Shaping a nanobody against PqqD

The target is coenzyme PQQ synthesis protein D (PqqD) from Synechococcales: MNSTPESCTYKRNPKAIFTDLDGETALFQSETCDYLILNSTGSEIWQLLKSPLTANEICDKLTDAYEVDPANCRSEVDAFLSIAIEKEVIQS

The starting binder is a nanobody of 115 residues: EVQLVESGGGLVQAGESLRLSCAASGSISSIRGAGWYRQPPGKQREGVAAIIKEDKTKYAESVKGRFAISKANAKNTVYLQMNSLRPEDTAVYYCKVDDRYGTYWGQGTQVTVSS

The predicted pose of the binder on its target:
Amino acid sequence: MNSTPESCTYKRNPKAIFTDLDGETALFQSETCDYLILNSTGSEIWQLLKSPLTANEICDKLTDAYEVDPANCRSEVDAFLSIAIEKEVIQS
Amino acid sequence: EVQLVESGGGLVQAGESLRLSCAASGSISSIRGAGWYRQPPGKQREGVAAIIKEDKTKYAESVKGRFAISKANAKNTVYLQMNSLRPEDTAVYYCKVDDRYGTYWGQGTQVTVSS
């Protein structure tokens, strides 16, 4: 029986090394040797994921901190998580 | 429109060196990150080296100490110096460049290292 994506907890992959310069985060995955440069939203999500969180928890924290539309927020969070998992910088 | 042109590939003997270049043409802004990737025959493409911002370099374990990535911002060009080449370095090498507006890939250049 498979759980839904809403029950998934996301966390940083320990193999992802980051540099946080001028509000932009760049990630390097030490096993795949690929990099990913995060926009401001992705950089904020990365900071939040210093502790494991669900997609809903990420959205709640972002809408609490910023004036963002919750539906647009969830869409951006889902898009980031999808790319970050593909690049193996985040685990679920 | 930005285009990346790789050059410097070719056929060399084991132990020799090559320098790959990846020149960006068109309306590219400042390079935020760049990398070299390679696809050996019959295998999946793998990362080789990355340079992030001005001086943050990272390398695949198999090439550490032999390869060096660099860039010349004034020329919008990324380089891969490949020393002490081995037959297992044989691959098509691709560059990737990120600027403020997008990610761009080169078409690839063949490197063949014979024993």
């Amino acid at each position: 029986m498979n759980s839904t994506p809403e029950s998934c907890t996301y966390k940083r992959n320990p193999k992802a090394i980051f540099t946080d310069l001028d509000g932009e985060t760049a990630l390097f995955q030490s096993e795949t040797c690929d990099y990913l440069i995060l926009n401001s939203t992705g950089s904020e999500i990365w900071q939040l994921l210093k502790s494991p969180l669900t997609a809903n928890e990420i959205c709640d924290k972002l809408t609490d901190a910023y004036e963002v539309d919750p539906a647009n927020c969830r869409s951006e969070v889902d898009a980031f998580l999808s790319i970050a998992i593909e690049k193996e910088v985040i685990q679920s | 429109e930005v285009q990346l042109v790789e050059s410097g590939g070719g056929l060399v003997q084991a132990g020799e060196s090559l320098r790959l270049s990846c020149a960006a043409s068109g309306s590219i802004s400042s390079i935020r990150g760049a990398g070299w990737y390679r696809q050996p025959p019959g295998k999946q493409r793998e990362g080789v080296a990355a340079i992030i911002k001005e001086d943050k370099t990272k390398y695949a374990e198999s090439v550490k100490g032999r390869f060096a990535i660099s860039k010349a911002n004034a020329k919008n060009t990324v380089y891969l110096q490949m020393n002490s080449l081995r037959p297992e370095d044989t691959a098509v090498y691709y560059c990737k460049v990120d600027d403020r507006y997008g990610t761009y890939w080169g078409q690839g250049t063949q490197v063949t290292v014979s024993s």

The site lies mostly on the target's strands, where L21, A26, F28, Y35 and I37 offer a greasy surface alongside the acidic E24 and D34. The nanobody meets it with all three CDR loops and part of its framework. Positions are numbered sequentially along each chain, not by an antibody scheme. Every structure and every change in binding here is computed, not measured. Each trial modifies the working design, meaning the best one so far.

1. With A to V at position 34, is predicted binding tightened or loosened? Loosened, and by a lot. The binder's A34, in CDR1, makes a backbone hydrogen bond to the target's Y35, but with valine the complex cannot be placed reliably. A branched side chain may distort this stretch of the loop. Alanine stays.

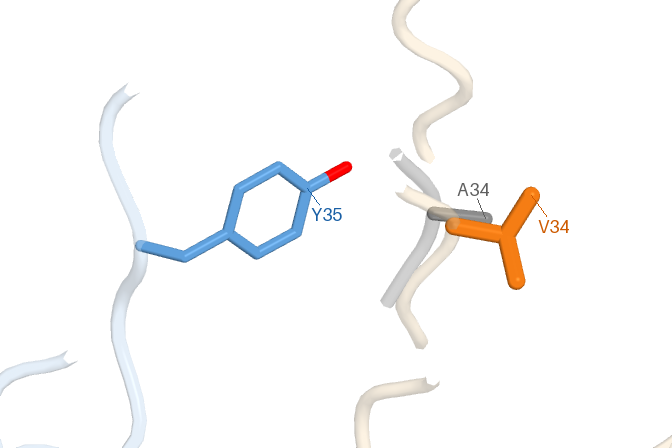
A to V at binder position 34 near the target's Y35, with the old side chain gray, the new one orange and target residues blue. Dashes in these pictures mark polar contacts in a single prediction; the text goes by what most predictions agree on, which may be fewer bonds.

2. How does a variant with A to L at position 34, I to V at 52 and K to M at 96 stack up against the working design? Far behind on predicted binding, with no dependable bound structure. The substitutions enlarge A34, shorten a CDR2 side chain resting on the target's A26, and remove the CDR3 charge that pairs with the target's D34. The blame cannot be divided, and none is kept.

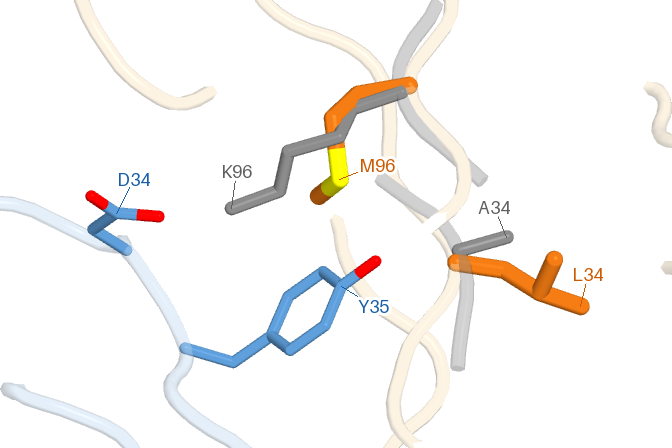
K to M at 96 and A to L at 34, laid onto the earlier design's pose, with the target's D34 and Y35.

3. Does D to S at position 98 raise predicted binding? It does. In CDR3, aspartate hydrogen-bonds to the target's Y35 and lies against Y35 and I37. Serine gives up I37 but keeps the rest and adds a backbone hydrogen bond to Y35. The binder's I52 now reaches Y35 too, while its A34 loses its backbone bond. A small, neutral residue may let the loops settle better around the tyrosine. S98 joins the working design.

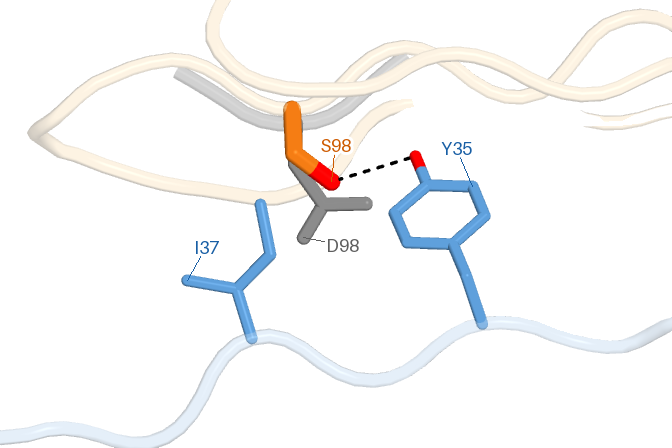
D to S at position 98, with the target's Y35 and I37.

4. Does G to S at position 33 make this a weaker binder? Yes, much weaker in the prediction. The binder's G33, in CDR1, hydrogen-bonds through its backbone to the target's Y35, and the serine variant finds no convincing way to dock. Such a close approach may leave no room for a side chain, so glycine stays.

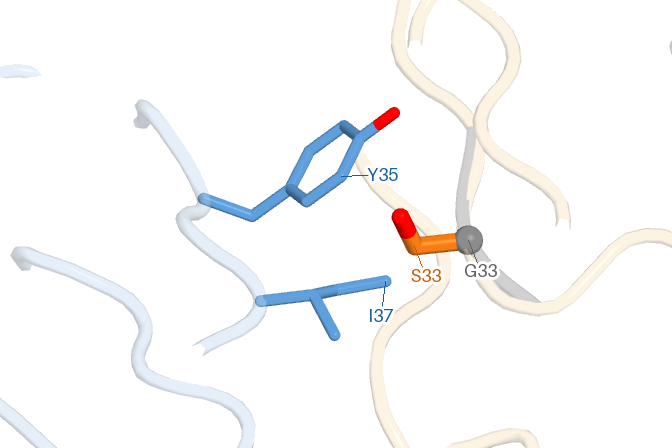
G to S at position 33, laid onto the earlier design's pose, with the target's Y35 and I37.

5. With S to R at position 30, is modelled binding tightened or loosened? Seemingly neither. This CDR1 position makes no lasting contact with the target as either serine or arginine, so the new charge has no partner here. The working design is unchanged.

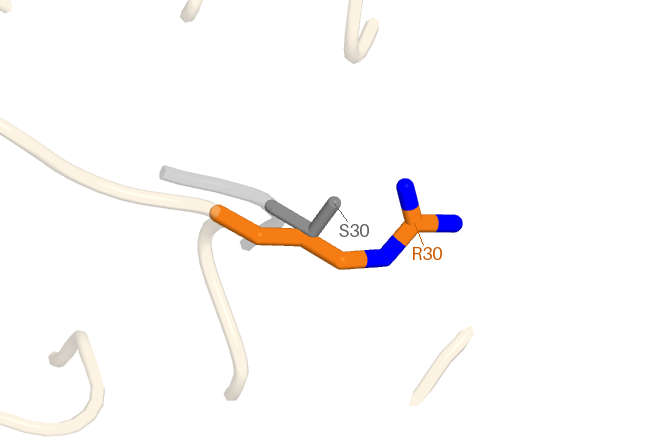
S to R at position 30, with no target residue close enough to be drawn.

6. How does a variant with R to L at position 32, G to A at 35 and R to S at 100 compare? Its predicted binding falls far behind, and its placement is uncertain. The binder's R32 had formed a salt bridge with the target's E24, hydrogen-bonded to the backbone of L21, and leaned on L21 and I37. Leucine can supply neither polar interaction. The binder's G35 only grazed the target's Y35, and R100 had no stable contact. No single cause is isolated, and all three substitutions are dropped.

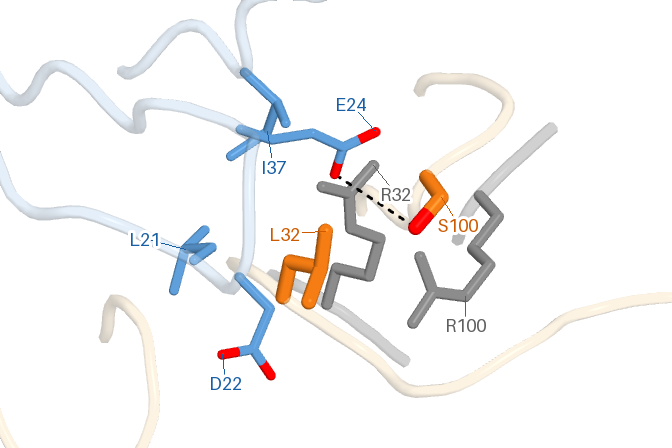
R to L at 32 and R to S at 100, with the target's L21, D22, E24 and I37.

7. Does G to W at position 33 raise predicted binding? It doesn't; it lowers it sharply. Where glycine held its backbone against the target's Y35, tryptophan leaves no trustworthy complex. A large ring might seem suited to the greasy surface nearby, but it probably cannot fit where even serine is poorly tolerated. Glycine remains.

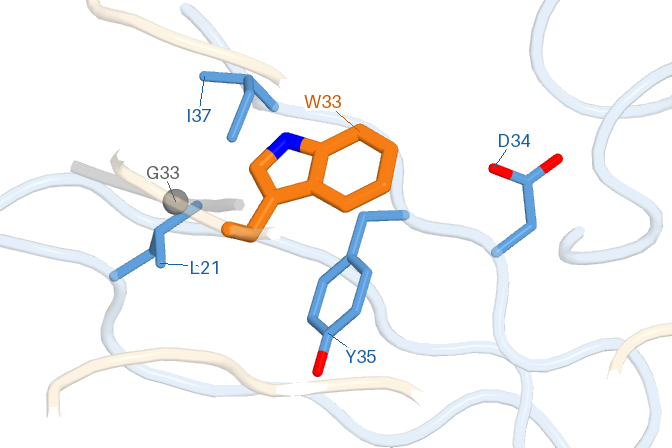
G to W at position 33, with the target's L21, D34, Y35 and I37.

8. Does Y to M at position 59 weaken the binder? No, predicted binding is essentially unchanged. This CDR2 tyrosine just brushes the target's F28 and C33, and methionine brushes only C33. The position seems too peripheral to matter much, and tyrosine is retained.

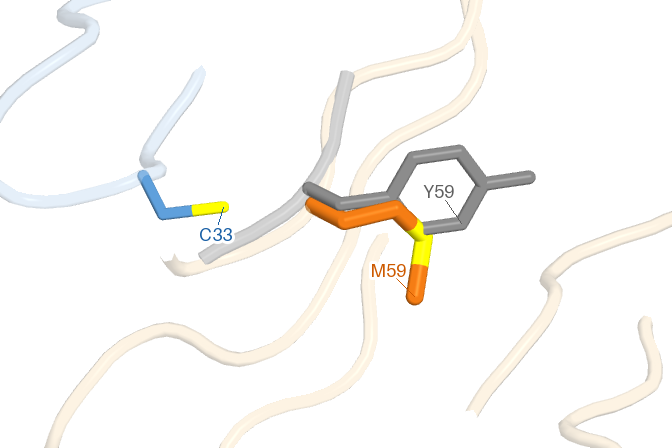
Y to M at position 59, with the target's C33.

9. With K to G at position 53, is binding tightened or loosened? Tightened, by the look of the prediction. The CDR2 lysine rests against the target's L21, which glycine hardly reaches, so the contacts do not explain the gain. Glycine may allow a more comfortable turn in the loop. G53 is carried forward.

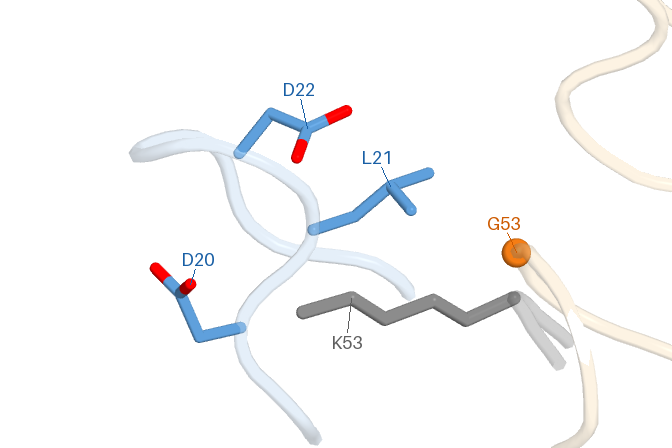
K to G at position 53, with the target's D20, L21 and D22.

10. How does A to W at position 50 stack up against the working design? Far behind on computed binding. The CDR2 alanine sits against the target's F28 and Y35. Tryptophan keeps both and adds C33, and the binder's R100 gains a salt bridge to the target's E24. But the binder's R32 loses its packing with the target's L21, and in the framework Y37 stops leaning on the target's D34 while G47 loses its backbone bond to the target's T32. The big ring appears to wedge the interface out of position. Alanine stays.

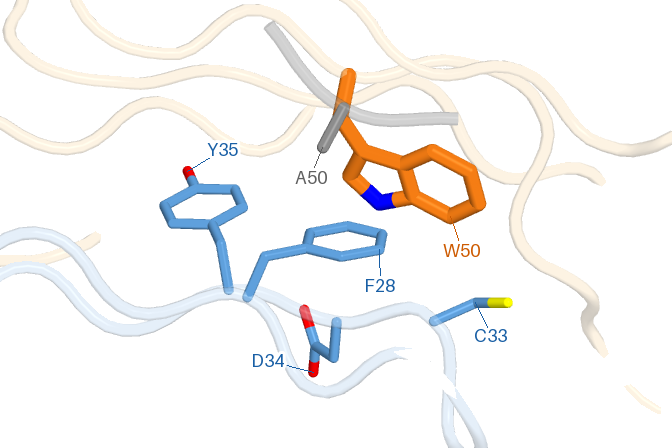
A to W at position 50, with the target's F28, C33, D34 and Y35.

11. Does I to L at position 52 raise predicted binding? It doesn't; binding is about flat. Both side chains lie against the target's A26 and Y35. Rearranging the same hydrophobic bulk reaches nothing new, and isoleucine stays.

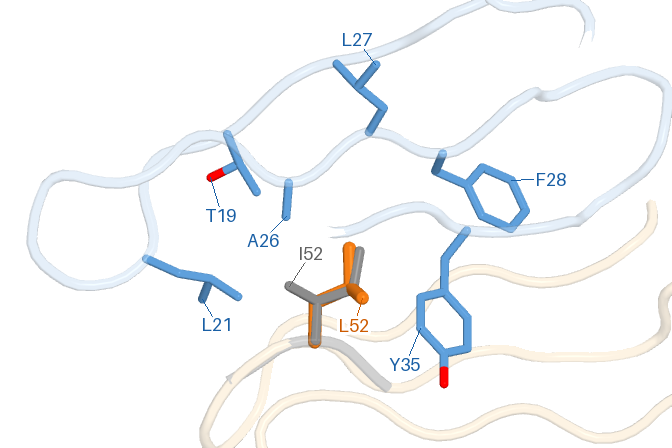
I to L at position 52, with the target's T19, L21, A26, L27, F28 and Y35.

12. Does R to N at position 32 make this a weaker binder? Yes, it is predicted to be weaker. Arginine's salt bridge, backbone bond and packing give way to glancing contact with the target's L21, E24 and I37. The binder's A50 also slips off the target's Y35. Asparagine is polar, but seems to lack the reach and charge this spot favors. Arginine is kept.

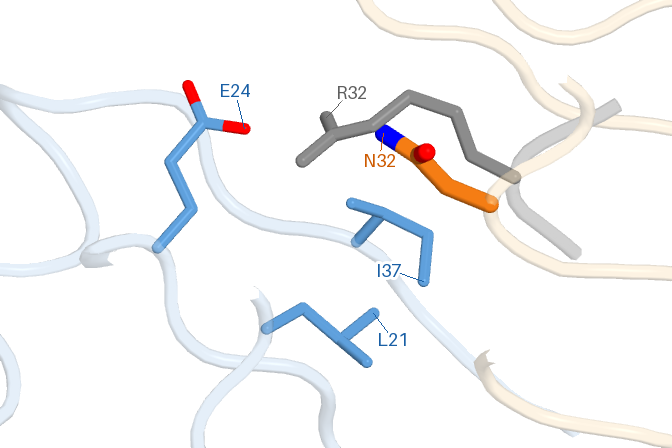
R to N at position 32, with the target's L21, E24 and I37.

13. With S to R at position 30, I to F at 52 and K to Y at 58, is predicted binding tightened or loosened? Tightened. Isoleucine at 52 touched the target's A26 and Y35, and phenylalanine extends that to T19, L27, F28 and I37. At 58, also in CDR2, tyrosine keeps lysine's contact with the target's F28 and adds I17. R30 now forms a salt bridge with the target's D22. Elsewhere, the binder's K56 gains hydrogen bonds to the target's T19 and the backbone of D20, and the binder's A60 meets the target's C33. Flat rings plausibly suit this broad strand surface, but no substitution can take the credit alone, and R30 by itself made no clear difference earlier. All three enter the working design.

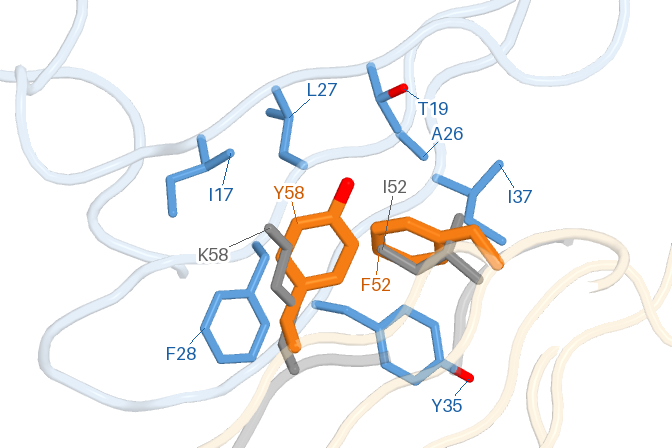
I to F at 52 and K to Y at 58, with the target's I17, T19, A26, L27, F28, Y35 and I37.

14. How does R to N at position 32 fare against this updated working design? It falls behind on predicted binding. Asparagine manages a hydrogen bond to the target's E24, but the salt bridge and the hold on L21 and I37 are gone. The binder's K96 gains a backbone bond to the target's Y35, while K56 loses its bonds to the target's T19 and D20. The broader CDR2 contact apparently cannot stand in for arginine, which stays.

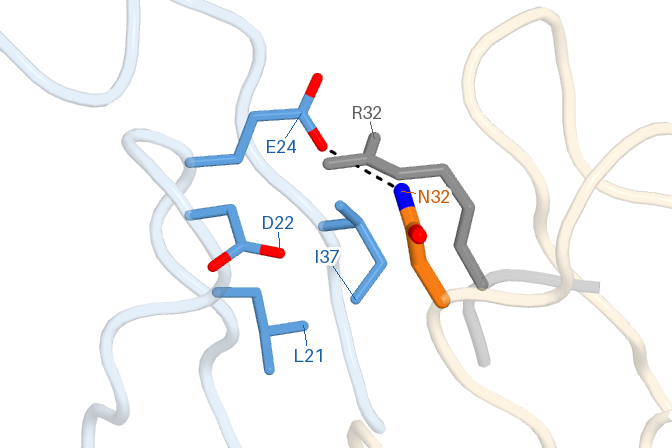
R to N at position 32, with the target's L21, D22, E24 and I37.

15. Does S to D at position 98 raise predicted binding? It doesn't; binding is roughly level. Aspartate trades serine's backbone bond to the target's Y35 for contact with I37, keeping the other hydrogen bond and the packing with Y35. This reverses trial 3 at no clear cost, so serine's advantage seems to depend on the surrounding design. S98 remains.

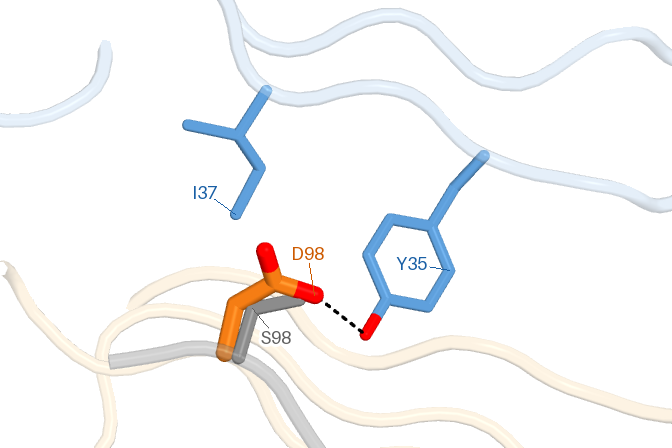
S to D at position 98, with the target's Y35 and I37.

16. Does G to S at position 35 weaken the binder? Yes, greatly, according to the prediction. The CDR1 glycine only skims the target's Y35, whereas serine presses against it. Meanwhile the binder's A50 loses the target's Y35, its F52 loses the target's L27, and its G47 loses the backbone bond to the target's T32. The space left by glycine is probably what lets the tyrosine nestle in, and glycine is retained.

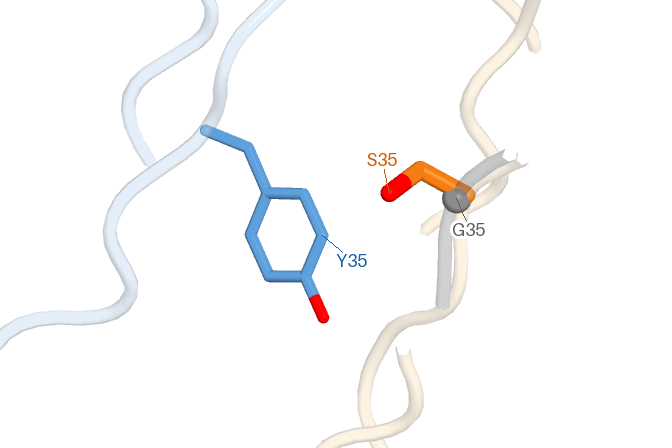
G to S at position 35, with the target's Y35.

17. With G to K at position 33, is modelled binding tightened or loosened? Loosened severely. Glycine's backbone bond to the target's Y35 gives way to a complex with no reliable arrangement. Small polar, large aromatic and flexible charged replacements all fare badly, suggesting that this position needs glycine's lack of bulk or its backbone freedom. Lysine is not kept.

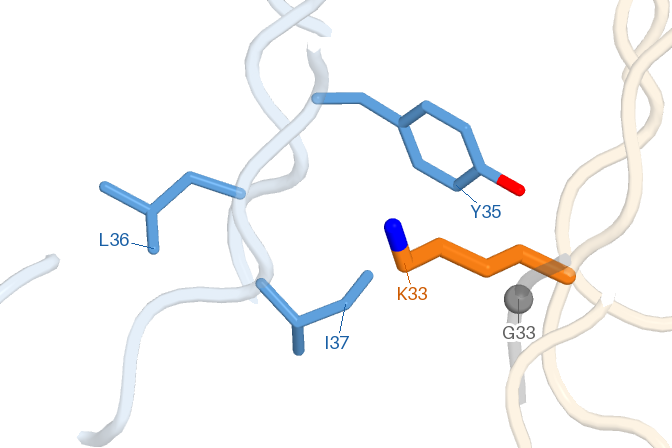
G to K at position 33, with the target's Y35, L36 and I37.

The best design overall comes from trial 13, and carries R30, F52, G53, Y58 and S98. It is predicted to bind far better than the start, with a confidently modelled interface.

Its sequence is: EVQLVESGGGLVQAGESLRLSCAASGSISRIRGAGWYRQPPGKQREGVAAIFGEDKTYYAESVKGRFAISKANAKNTVYLQMNSLRPEDTAVYYCKVSDRYGTYWGQGTQVTVSS

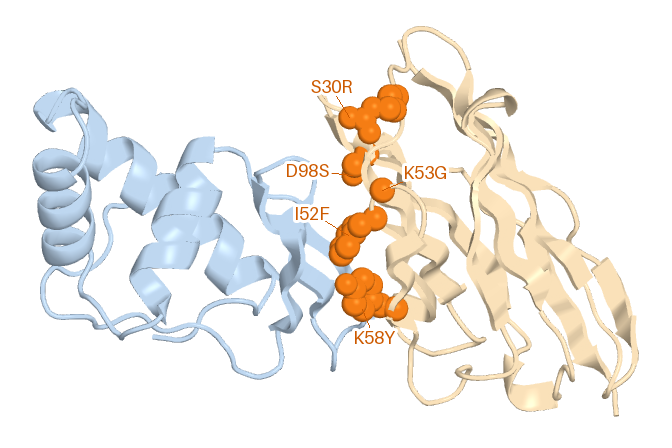
The whole final complex, with the target pale blue, the binder pale orange and the side chains that differ from the start as orange spheres.

So what does this target want? The predictions favor a binder that leaves room for the target's Y35 and bonds to it closely. That means glycine at binder positions 33 and 35 and alanine at 34 and 50, since every larger residue tried there came with a large predicted loss. Position 98 hydrogen-bonds to the same tyrosine as serine or aspartate, with serine ahead only in the earlier setting.

Around that center, the predictions favor a long, positive arginine at 32, reaching the target's E24 and L21. The binder's K96 and Y37 hold the target's D34, and its G47 bonds to the backbone of the target's T32, though none was tested alone. Aromatic rings at 52 and 58 over the target's F28 patch, with R30 facing the target's D22, are favored as a set. Glycine is preferred to lysine at 53, while 59 seems to matter little. Avoid shortening R32, and avoid adding bulk at the snug center, where a new contact can cost several existing ones.